Engineer: The target is a reactive intermediate/imine deaminase from Microbacteriaceae, with this sequence: MTMKPLFTAEAPAPGGAYSQAMLAGDYIFTAGQVGLNPQTGETPADFREEVRQALANLRSVLAEGGADLNDVVRTMCLLTDIGNFAVFNEEYAAAFGEHRPARSTFGIALAGGFTVEIEAIAYTGGR

The starting binder is a nanobody: QVQLVESGGGLVRPGGSLRLSCAASGSSFSINVMGWYRQAPGKQRELVARIDIDGRIDYADSVKGRFTISRDNAKNAVYLQMNSLKPEDTAVYYCNALLEGVGLLQYWGQGTQVTVSS

Modelled complex:
Amino acid sequence: MTMKPLFTAEAPAPGGAYSQAMLAGDYIFTAGQVGLNPQTGETPADFREEVRQALANLRSVLAEGGADLNDVVRTMCLLTDIGNFAVFNEEYAAAFGEHRPARSTFGIALAGGFTVEIEAIAYTGGR
Amino acid sequence: QVQLVESGGGLVRPGGSLRLSCAASGSSFSINVMGWYRQAPGKQRELVARIDIDGRIDYADSVKGRFTISRDNAKNAVYLQMNSLKPEDTAVYYCNALLEGVGLLQYWGQGTQVTVSS
């Protein structure tokens, strides 16, 4: 099995000893994506916009491996406040459209002032 | 806590040069990503240049060929050599650092003014 780290300037650069994603065979495993805009360095103050930015960063990382959101088979969604789930889910559903990946959603602490983090596994092997 | 201290800003004529410096303190680890953003009055802050610990560099298109970023990993310092300055480069320049704590952490300097005018 061939493994390759993925990098794009269109998503936040890794802050430590990890890759934005790993391509492994027909699978892409992303790091958790936060709502930091790599072009401005800003994190949106509005939670809905932070979710949109995290999803945009996820798209960018997937695109580097030749995938899009329709190729995602699993997500892990981390929220600092589970009371935000309804807003999160509206934006999540809009982004994935009719596609329904397996999903876990957790209430958990996040560093850096972020309130949402999303990671994904994508599969491109039927394309 | 990481603190970023910038220096080197000032007033310069078009075509001139400035060198910005930024040093990080309060970290016993080398910082993975350091760089510069700028914000002109009435504009959104934008990336200027970014360099990671392995030497990967990213420049805004508007500064390619004129600006050079470099770093000194031992000092946790980052530098921006700005040549062929233009009035549109006038902005507050902010040092930026990304490092891993519990998740991704981002730190900003207070900013240094660069003014390019006749």
């Amino acid at each position: 099995m061939t493994m390759k780290p993925l990098f794009t300037a269109e998503a936040p650069a890794p802050g430590g000893a990890y890759s934005q994603a790993m391509l492994a065979g027909d699978y892409i495993f992303t790091a958790g994506q936060v709502g930091l805009n790599p072009q401005t360095g800003e994190t949106p103050a509005d939670f809905r916009e932070e979710v949109r930015q995290a999803l945009a960063n996820l798209r960018s990382v997937l695109a580097e491996g030749g995938a899009d959101l329709n190729d995602v088979v699993r997500t892990m969604c981390l929220l600092t406040d589970i009371g935000n789930f309804a807003v999160f889910n509206e934006e999540y559903a809009a982004a994935f459209g009719e596609h329904r990946p397996a999903r876990s959603t957790f209430g958990i602490a996040l560093a850096g002032g972020f309130t949402v983090e999303i990671e994904a596994i994508a599969y491109t092997g039927g394309r | 806590q990481v603190q970023l201290v910038e220096s080197g800003g000032g007033l310069v004529r078009p075509g001139g040069s400035l060198r910005l410096s930024c040093a990080a303190s309060g970290s016993s680890f080398s910082i993975n990503v350091m760089g510069w953003y700028r914000q002109a009055p009435g504009k959104q802050r934008e990336l200027v240049a970014r360099i990671d610990i392995d030497g990967r560099i990213d420049y805004a298109d508007s500064v390619k060929g004129r600006f050079t970023i470099s770093r000194d990993n031992a000092k946790n310092a980052v530098y921006l050599q700005m040549n062929s300055l233009k009035p549109e480069d006038t902005a507050v320049y902010y040092c930026n650092a990304l490092l891993e704590g519990v998740g991704l952490l981002q730190y900003w300097g207070q900013g240094t003014q660069v003014t390019v005018s006749s």

Where does it sit?

Analyst: All structures and binding effects here are model predictions, not experimental findings. The site consists of target loops, spanning F7 to Y18, V34 to E42, and A111 to F114. The nanobody meets them with its CDR loops and part of its framework. Numbering is sequential along each chain, rather than by an antibody scheme.

Engineer: What does the first step, R56Y+D58I in the binder's CDR2, do?

Analyst: Predicted binding is greatly reduced. Originally, R56 rests against target F7 and D58 grazes target A9, but the mutant has no reliable placement. Two charged side chains become more hydrophobic together, so neither mutation can be blamed alone.

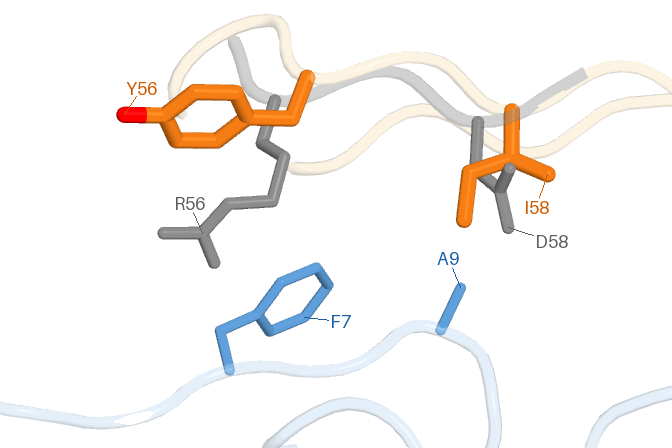
R56Y+D58I near target F7 and A9, with old side chains in gray, new ones in orange and target residues in blue. Here and below, any dashes link polar atoms that lie close in one sampled model; the text goes by what most predictions agree on, which may be fewer bonds.

Engineer: How about L104P, in CDR3?

Analyst: That is a large predicted loss. L104 sits loosely among target residues that include P12, Y18, V34, L36 and F114, a mostly hydrophobic pocket. Proline reaches less far and restricts the backbone, and either could matter, though the modelled complex is too uncertain to tell.

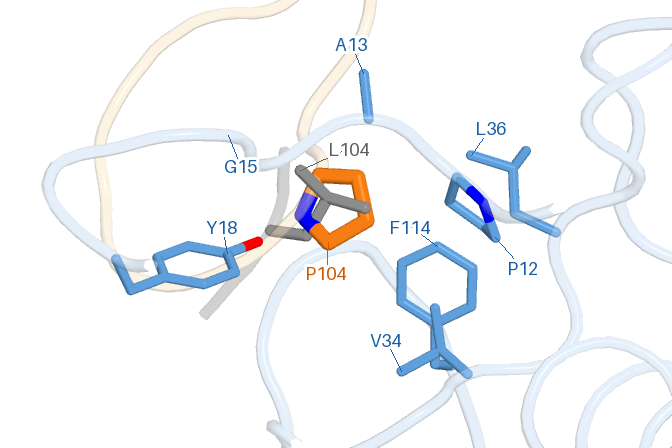
L104P with target P12, Y18, V34, L36 and F114.

Engineer: And L99F, in the same loop?

Analyst: Predicted binding is essentially unchanged. Leucine and phenylalanine both only skim target G15, so the ring seems to find little to use. Framework L47 gains packing against target Q39, with no evident benefit, and the mutation is not kept.

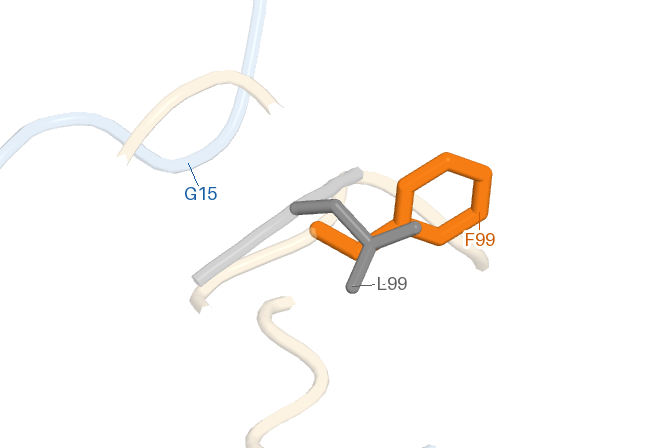
L99F beside target G15.

Engineer: What happens with L104V?

Analyst: Computed binding goes down sharply, and no dependable pose emerges. Valine is still hydrophobic, but it is shorter and branches nearer the backbone. It may fail to reach into the pocket between target V34 and F114 as leucine does.

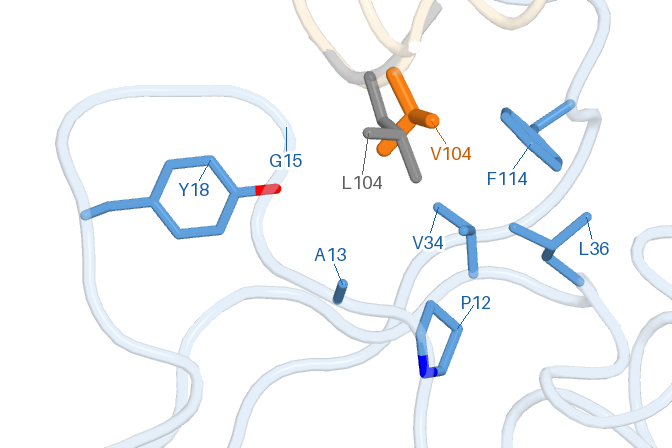
L104V with target P12, Y18, V34, L36 and F114.

Engineer: What about a longer side chain there, L104R?

Analyst: The predicted effect is strongly negative. Arginine brings a charge into leucine's largely nonpolar surroundings, where shedding water is probably costly. Its new contacts cannot be assigned with confidence.

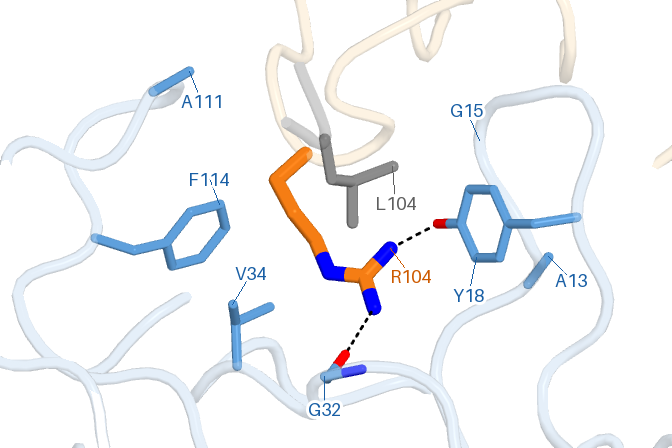
L104R with target Y18, G32, V34, A111 and F114.

Engineer: How does V33L in CDR1 fare?

Analyst: It is predicted to bind far more weakly. V33 lies against target A13, and with leucine the binder has no convincing placement. The contact may be too snug for an extra carbon and different branching.

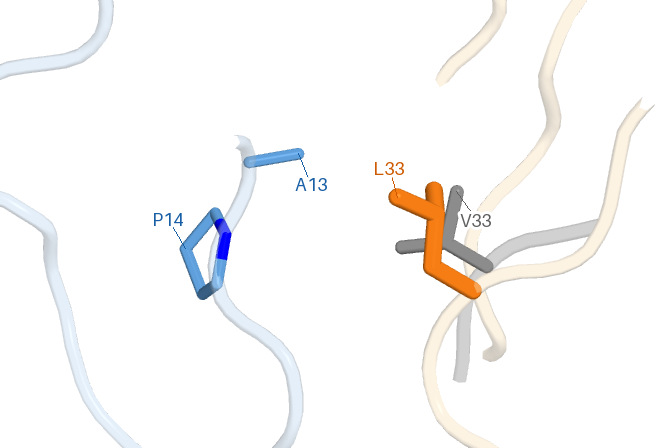
V33L beside target A13 and P14.

Engineer: Back in CDR3, what does E100T do?

Analyst: It gives a large predicted loss. E100 makes a backbone-to-backbone hydrogen bond with target G15 and packs against G16 and Y18. Threonine could in principle keep that bond, but its branching may favor a different backbone shape. There is no trustworthy pose to confirm this.

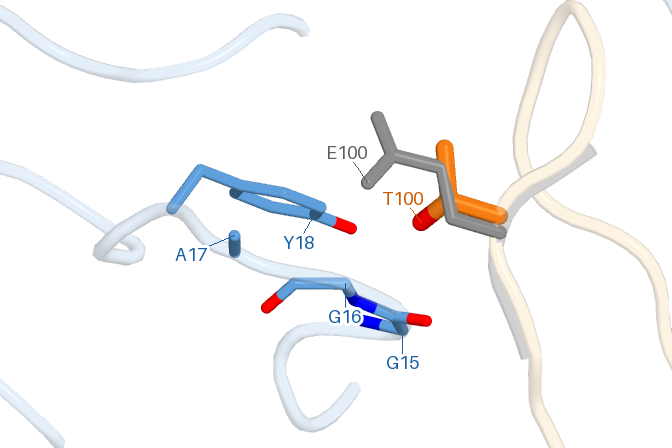
E100T with target G15, G16, A17 and Y18.

Engineer: And L99A+E100D?

Analyst: Predicted binding is greatly improved, and this becomes the best design so far. A99 brushes target G15 as leucine does. D100 keeps the backbone bond to G15 and the packing against G16, but gives up the packing against target Y18. These contacts do not explain the gain. Shorter side chains might settle more easily beside this glycine-rich loop, but neither mutation can take the credit alone.

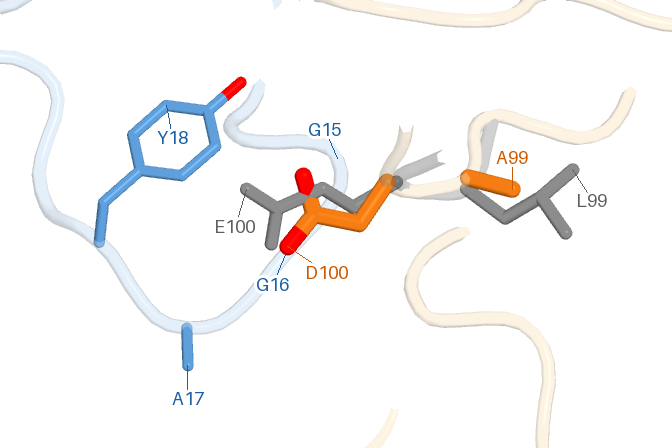
L99A+E100D with target G15, G16, A17 and Y18.

Engineer: From that design, what does R56T+D100Y give?

Analyst: Computed binding goes down a long way, leaving the pose uncertain. Threonine may not reach target F7 as R56 does, and tyrosine may crowd target G15 and G16, where aspartate fits. The two effects cannot be separated.

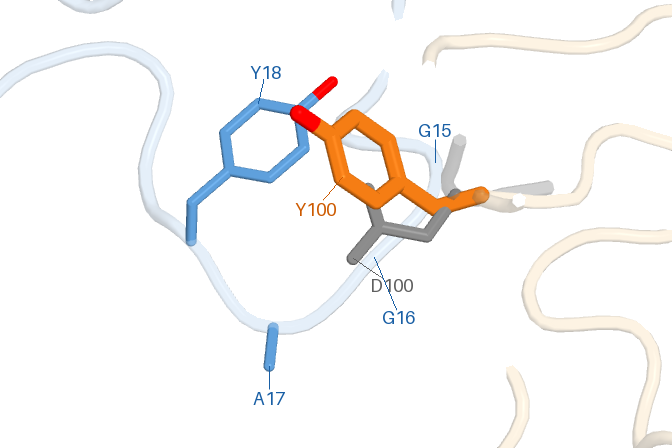
D100Y with target G15, G16, A17 and Y18.

Engineer: What does L104R do with A99 and D100 in place?

Analyst: Again, predicted binding is greatly reduced. This time arginine has definite contacts: it packs against target V34 and F114, hydrogen bonds to the G32 backbone and forms a salt bridge with E117. Elsewhere, binder D58 gains packing against target A9. However, binder V102 loses its backbone bond to target A111, L105 loses its packing against A111, and Q106 its packing against target L36. Burying a charge and disturbing these neighbors plausibly costs more than the salt bridge returns.

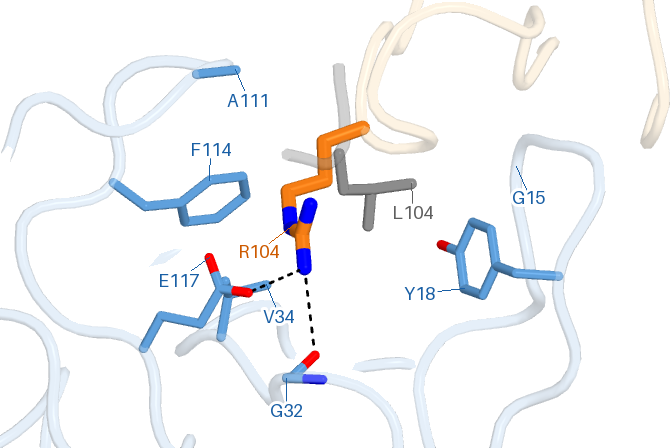
L104R with target G32, V34, A111, F114 and E117.

Engineer: What about R50Q, in CDR2?

Analyst: The predicted effect is positive, so Q50 joins A99 and D100 in the best design so far. R50 hydrogen bonds to the backbone of target P38 in the starting design, but by this step it only grazes A9, A13 and P38. Glutamine keeps a light touch on A13. Removing a long, charged side chain that has no firm partner may be what helps.

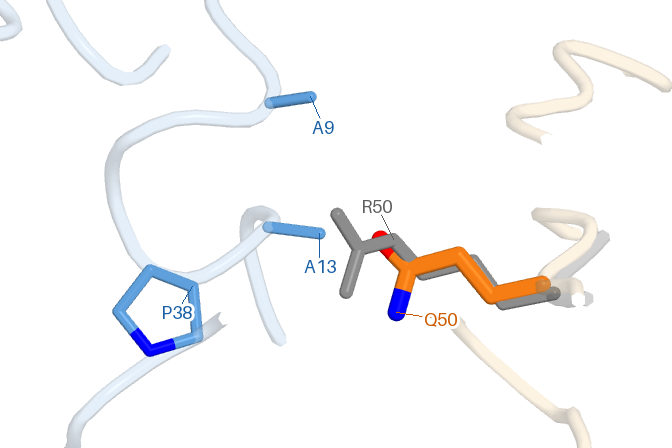
R50Q near target A9, A13 and P38.

Engineer: And L98P, near the start of CDR3?

Analyst: That design is predicted to bind much more weakly. L98 rests on target A13, whereas proline lies against G15. Binder D100 loses its hold on target G15 and G16, and V102 loses its backbone bond to target A111. Binder N32 gains a hydrogen bond to the G16 backbone and D58 gains packing against target A9, but these do not compensate. Proline appears to reshape the loop well beyond its own position.

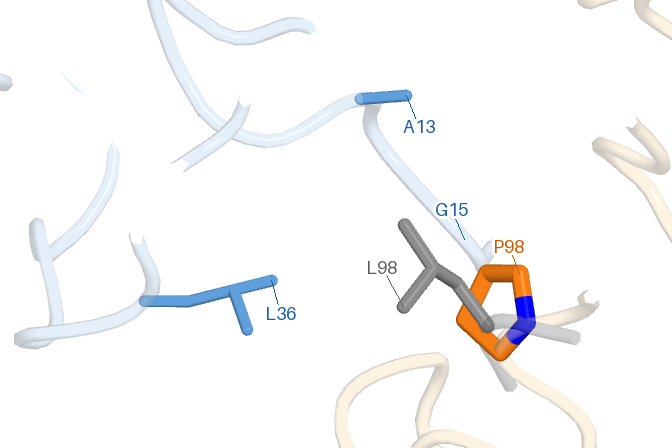
L98P with target A13, G15 and L36.

Engineer: What comes of V102G, further along CDR3?

Analyst: Computed binding goes up, and G102 is carried forward. Valine's backbone bond to target A111 gives way to a faint contact, so the contacts alone do not account for the gain. Glycine allows backbone angles that valine resists, which may let the loop turn with less strain.

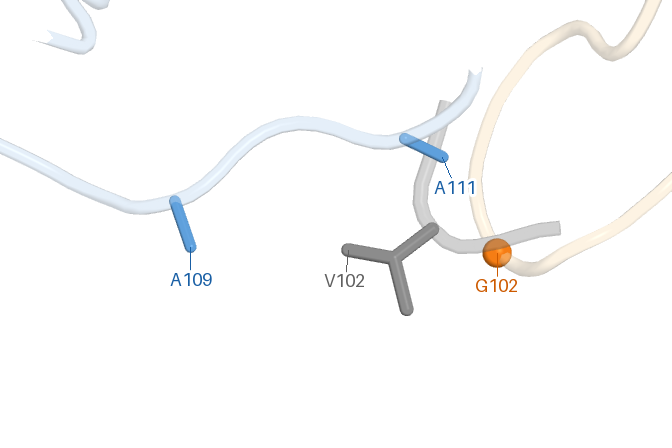
V102G near target A109 and A111.

Engineer: Then what does G102F do?

Analyst: Predicted binding is reduced. Like glycine, phenylalanine only skims target A111. It presumably gives up glycine's freedom without finding a surface for its ring, and G102 stays.

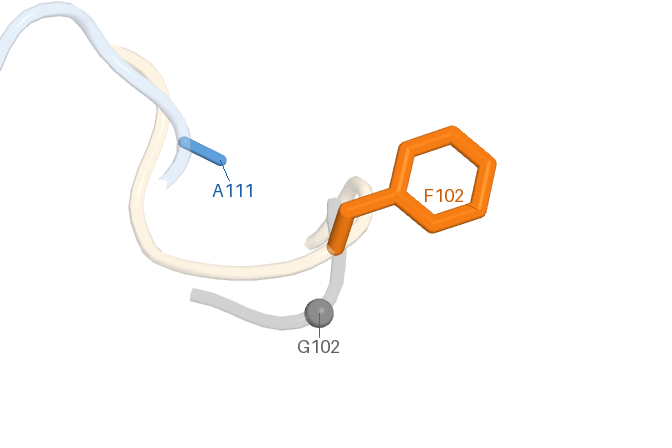
G102F beside target A111.

Engineer: How does L104F compare with the best design so far?

Analyst: It is a predicted loss. L104 now packs against target F114, and phenylalanine extends that packing to P12 and V34. More contact need not mean a better fit, and the rigid ring may be too bulky or poorly shaped for this pocket.

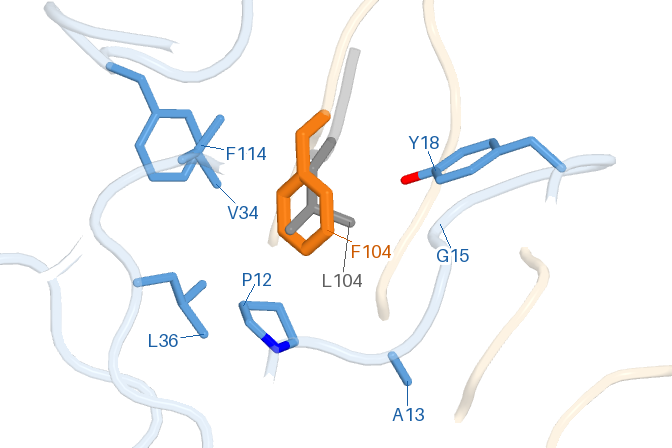
L104F with target P12, Y18, V34, L36 and F114.

Engineer: What about D100T+G103K?

Analyst: The predicted effect is strongly negative, with no reliable pose. Beforehand, D100 holds target G15 and G16, while G103 lightly touches target A111. Threonine at 100 also fares badly in the starting design, which makes it a suspect, but replacing a flexible glycine with charged lysine could hurt too.

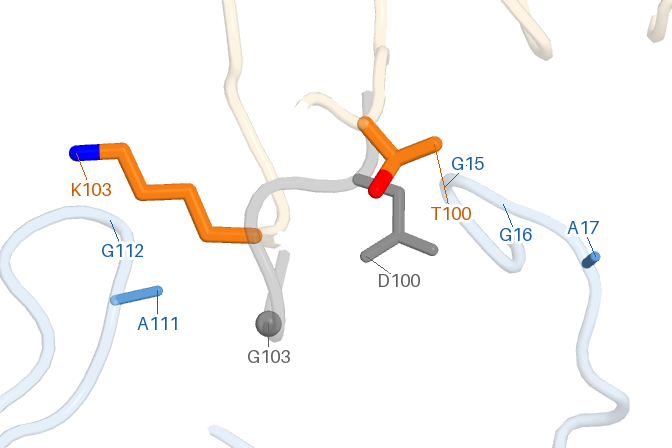
D100T+G103K with target G15, G16, A17, A111 and G112.

Engineer: And L105T, also in CDR3?

Analyst: Predicted binding is about the same, so leucine stays. Its packing against target A111 is replaced by threonine's slight contact with G112. Meanwhile, binder L104 gains packing against target P12, and D58 loses packing against target F7. These shifts may roughly cancel.

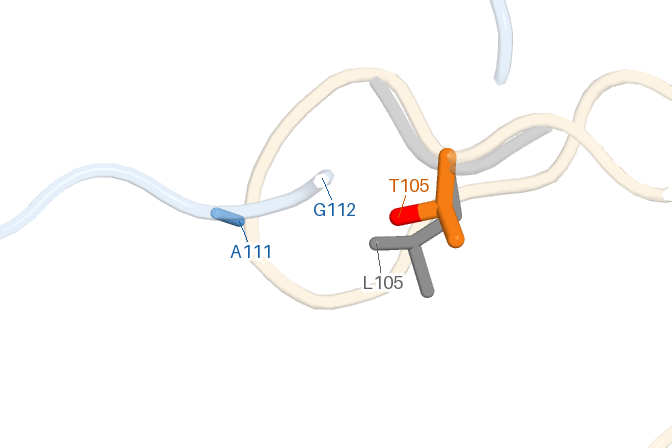
L105T beside target A111 and G112.

Engineer: What does L104N do?

Analyst: It is predicted to bind more weakly. Asparagine trades leucine's packing against target F114 for hydrogen bonds to Y18 and the backbones of A13 and G15. Binder D100 also gains one to the backbone of target A17. Such bonds replace ones these groups could make with water, so they probably return too little to offset the lost hydrophobic packing.

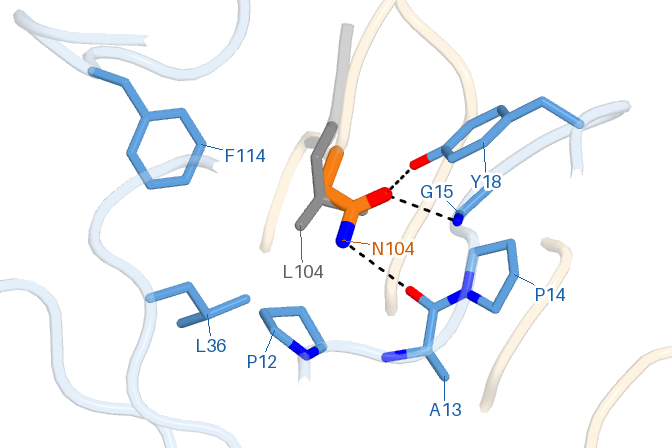
L104N with target A13, G15, Y18 and F114.

Engineer: Which design is best overall?

Analyst: The one carrying R50Q+L99A+E100D+V102G. It is predicted to bind far more tightly than the starting nanobody, and its interface is modelled with confidence. Its sequence is: QVQLVESGGGLVRPGGSLRLSCAASGSSFSINVMGWYRQAPGKQRELVAQIDIDGRIDYADSVKGRFTISRDNAKNAVYLQMNSLKPEDTAVYYCNALADGGGLLQYWGQGTQVTVSS

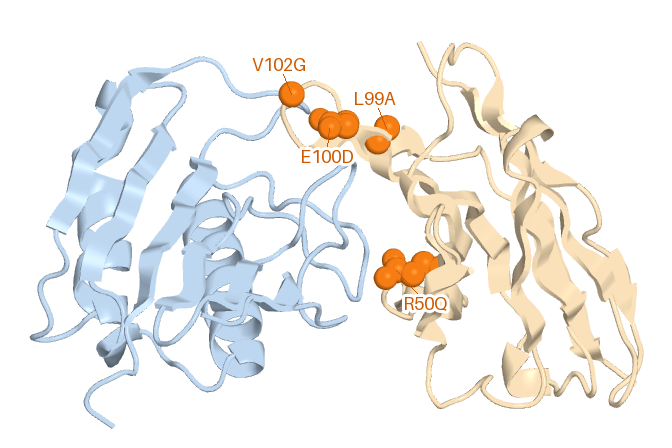
The final complex, with the target in pale blue, the binder in pale orange and side chains that differ from the start as orange spheres.

Engineer: So what does this target want from a binder?

Analyst: The predictions favor close packing and hydrogen bonds to the backbone of its loops. Binder Y37, Q44, R45, L47, Q106 and W108 hold the target stretch from L36 to G41, and binder N32 bonds to target P14, though no step varies these. Binder V33 and L98 cover target A13, while R56 and D58 flank target F7.

At binder position 104, they favor leucine against target F114 over every shorter, aromatic, polar or charged replacement tried. Beside target G15 and G16, they favor the compact pair A99 and D100. They also prefer neutral glutamine to arginine at 50 and flexible glycine at 102, while 105 accepts leucine or threonine.

They disfavor proline at 98 or 104, leucine at 33, threonine at 100 and phenylalanine at 102, as well as both double mutations that replace R56. Extra hydrogen bonds or a salt bridge from position 104 bring no predicted gain over the fit of leucine.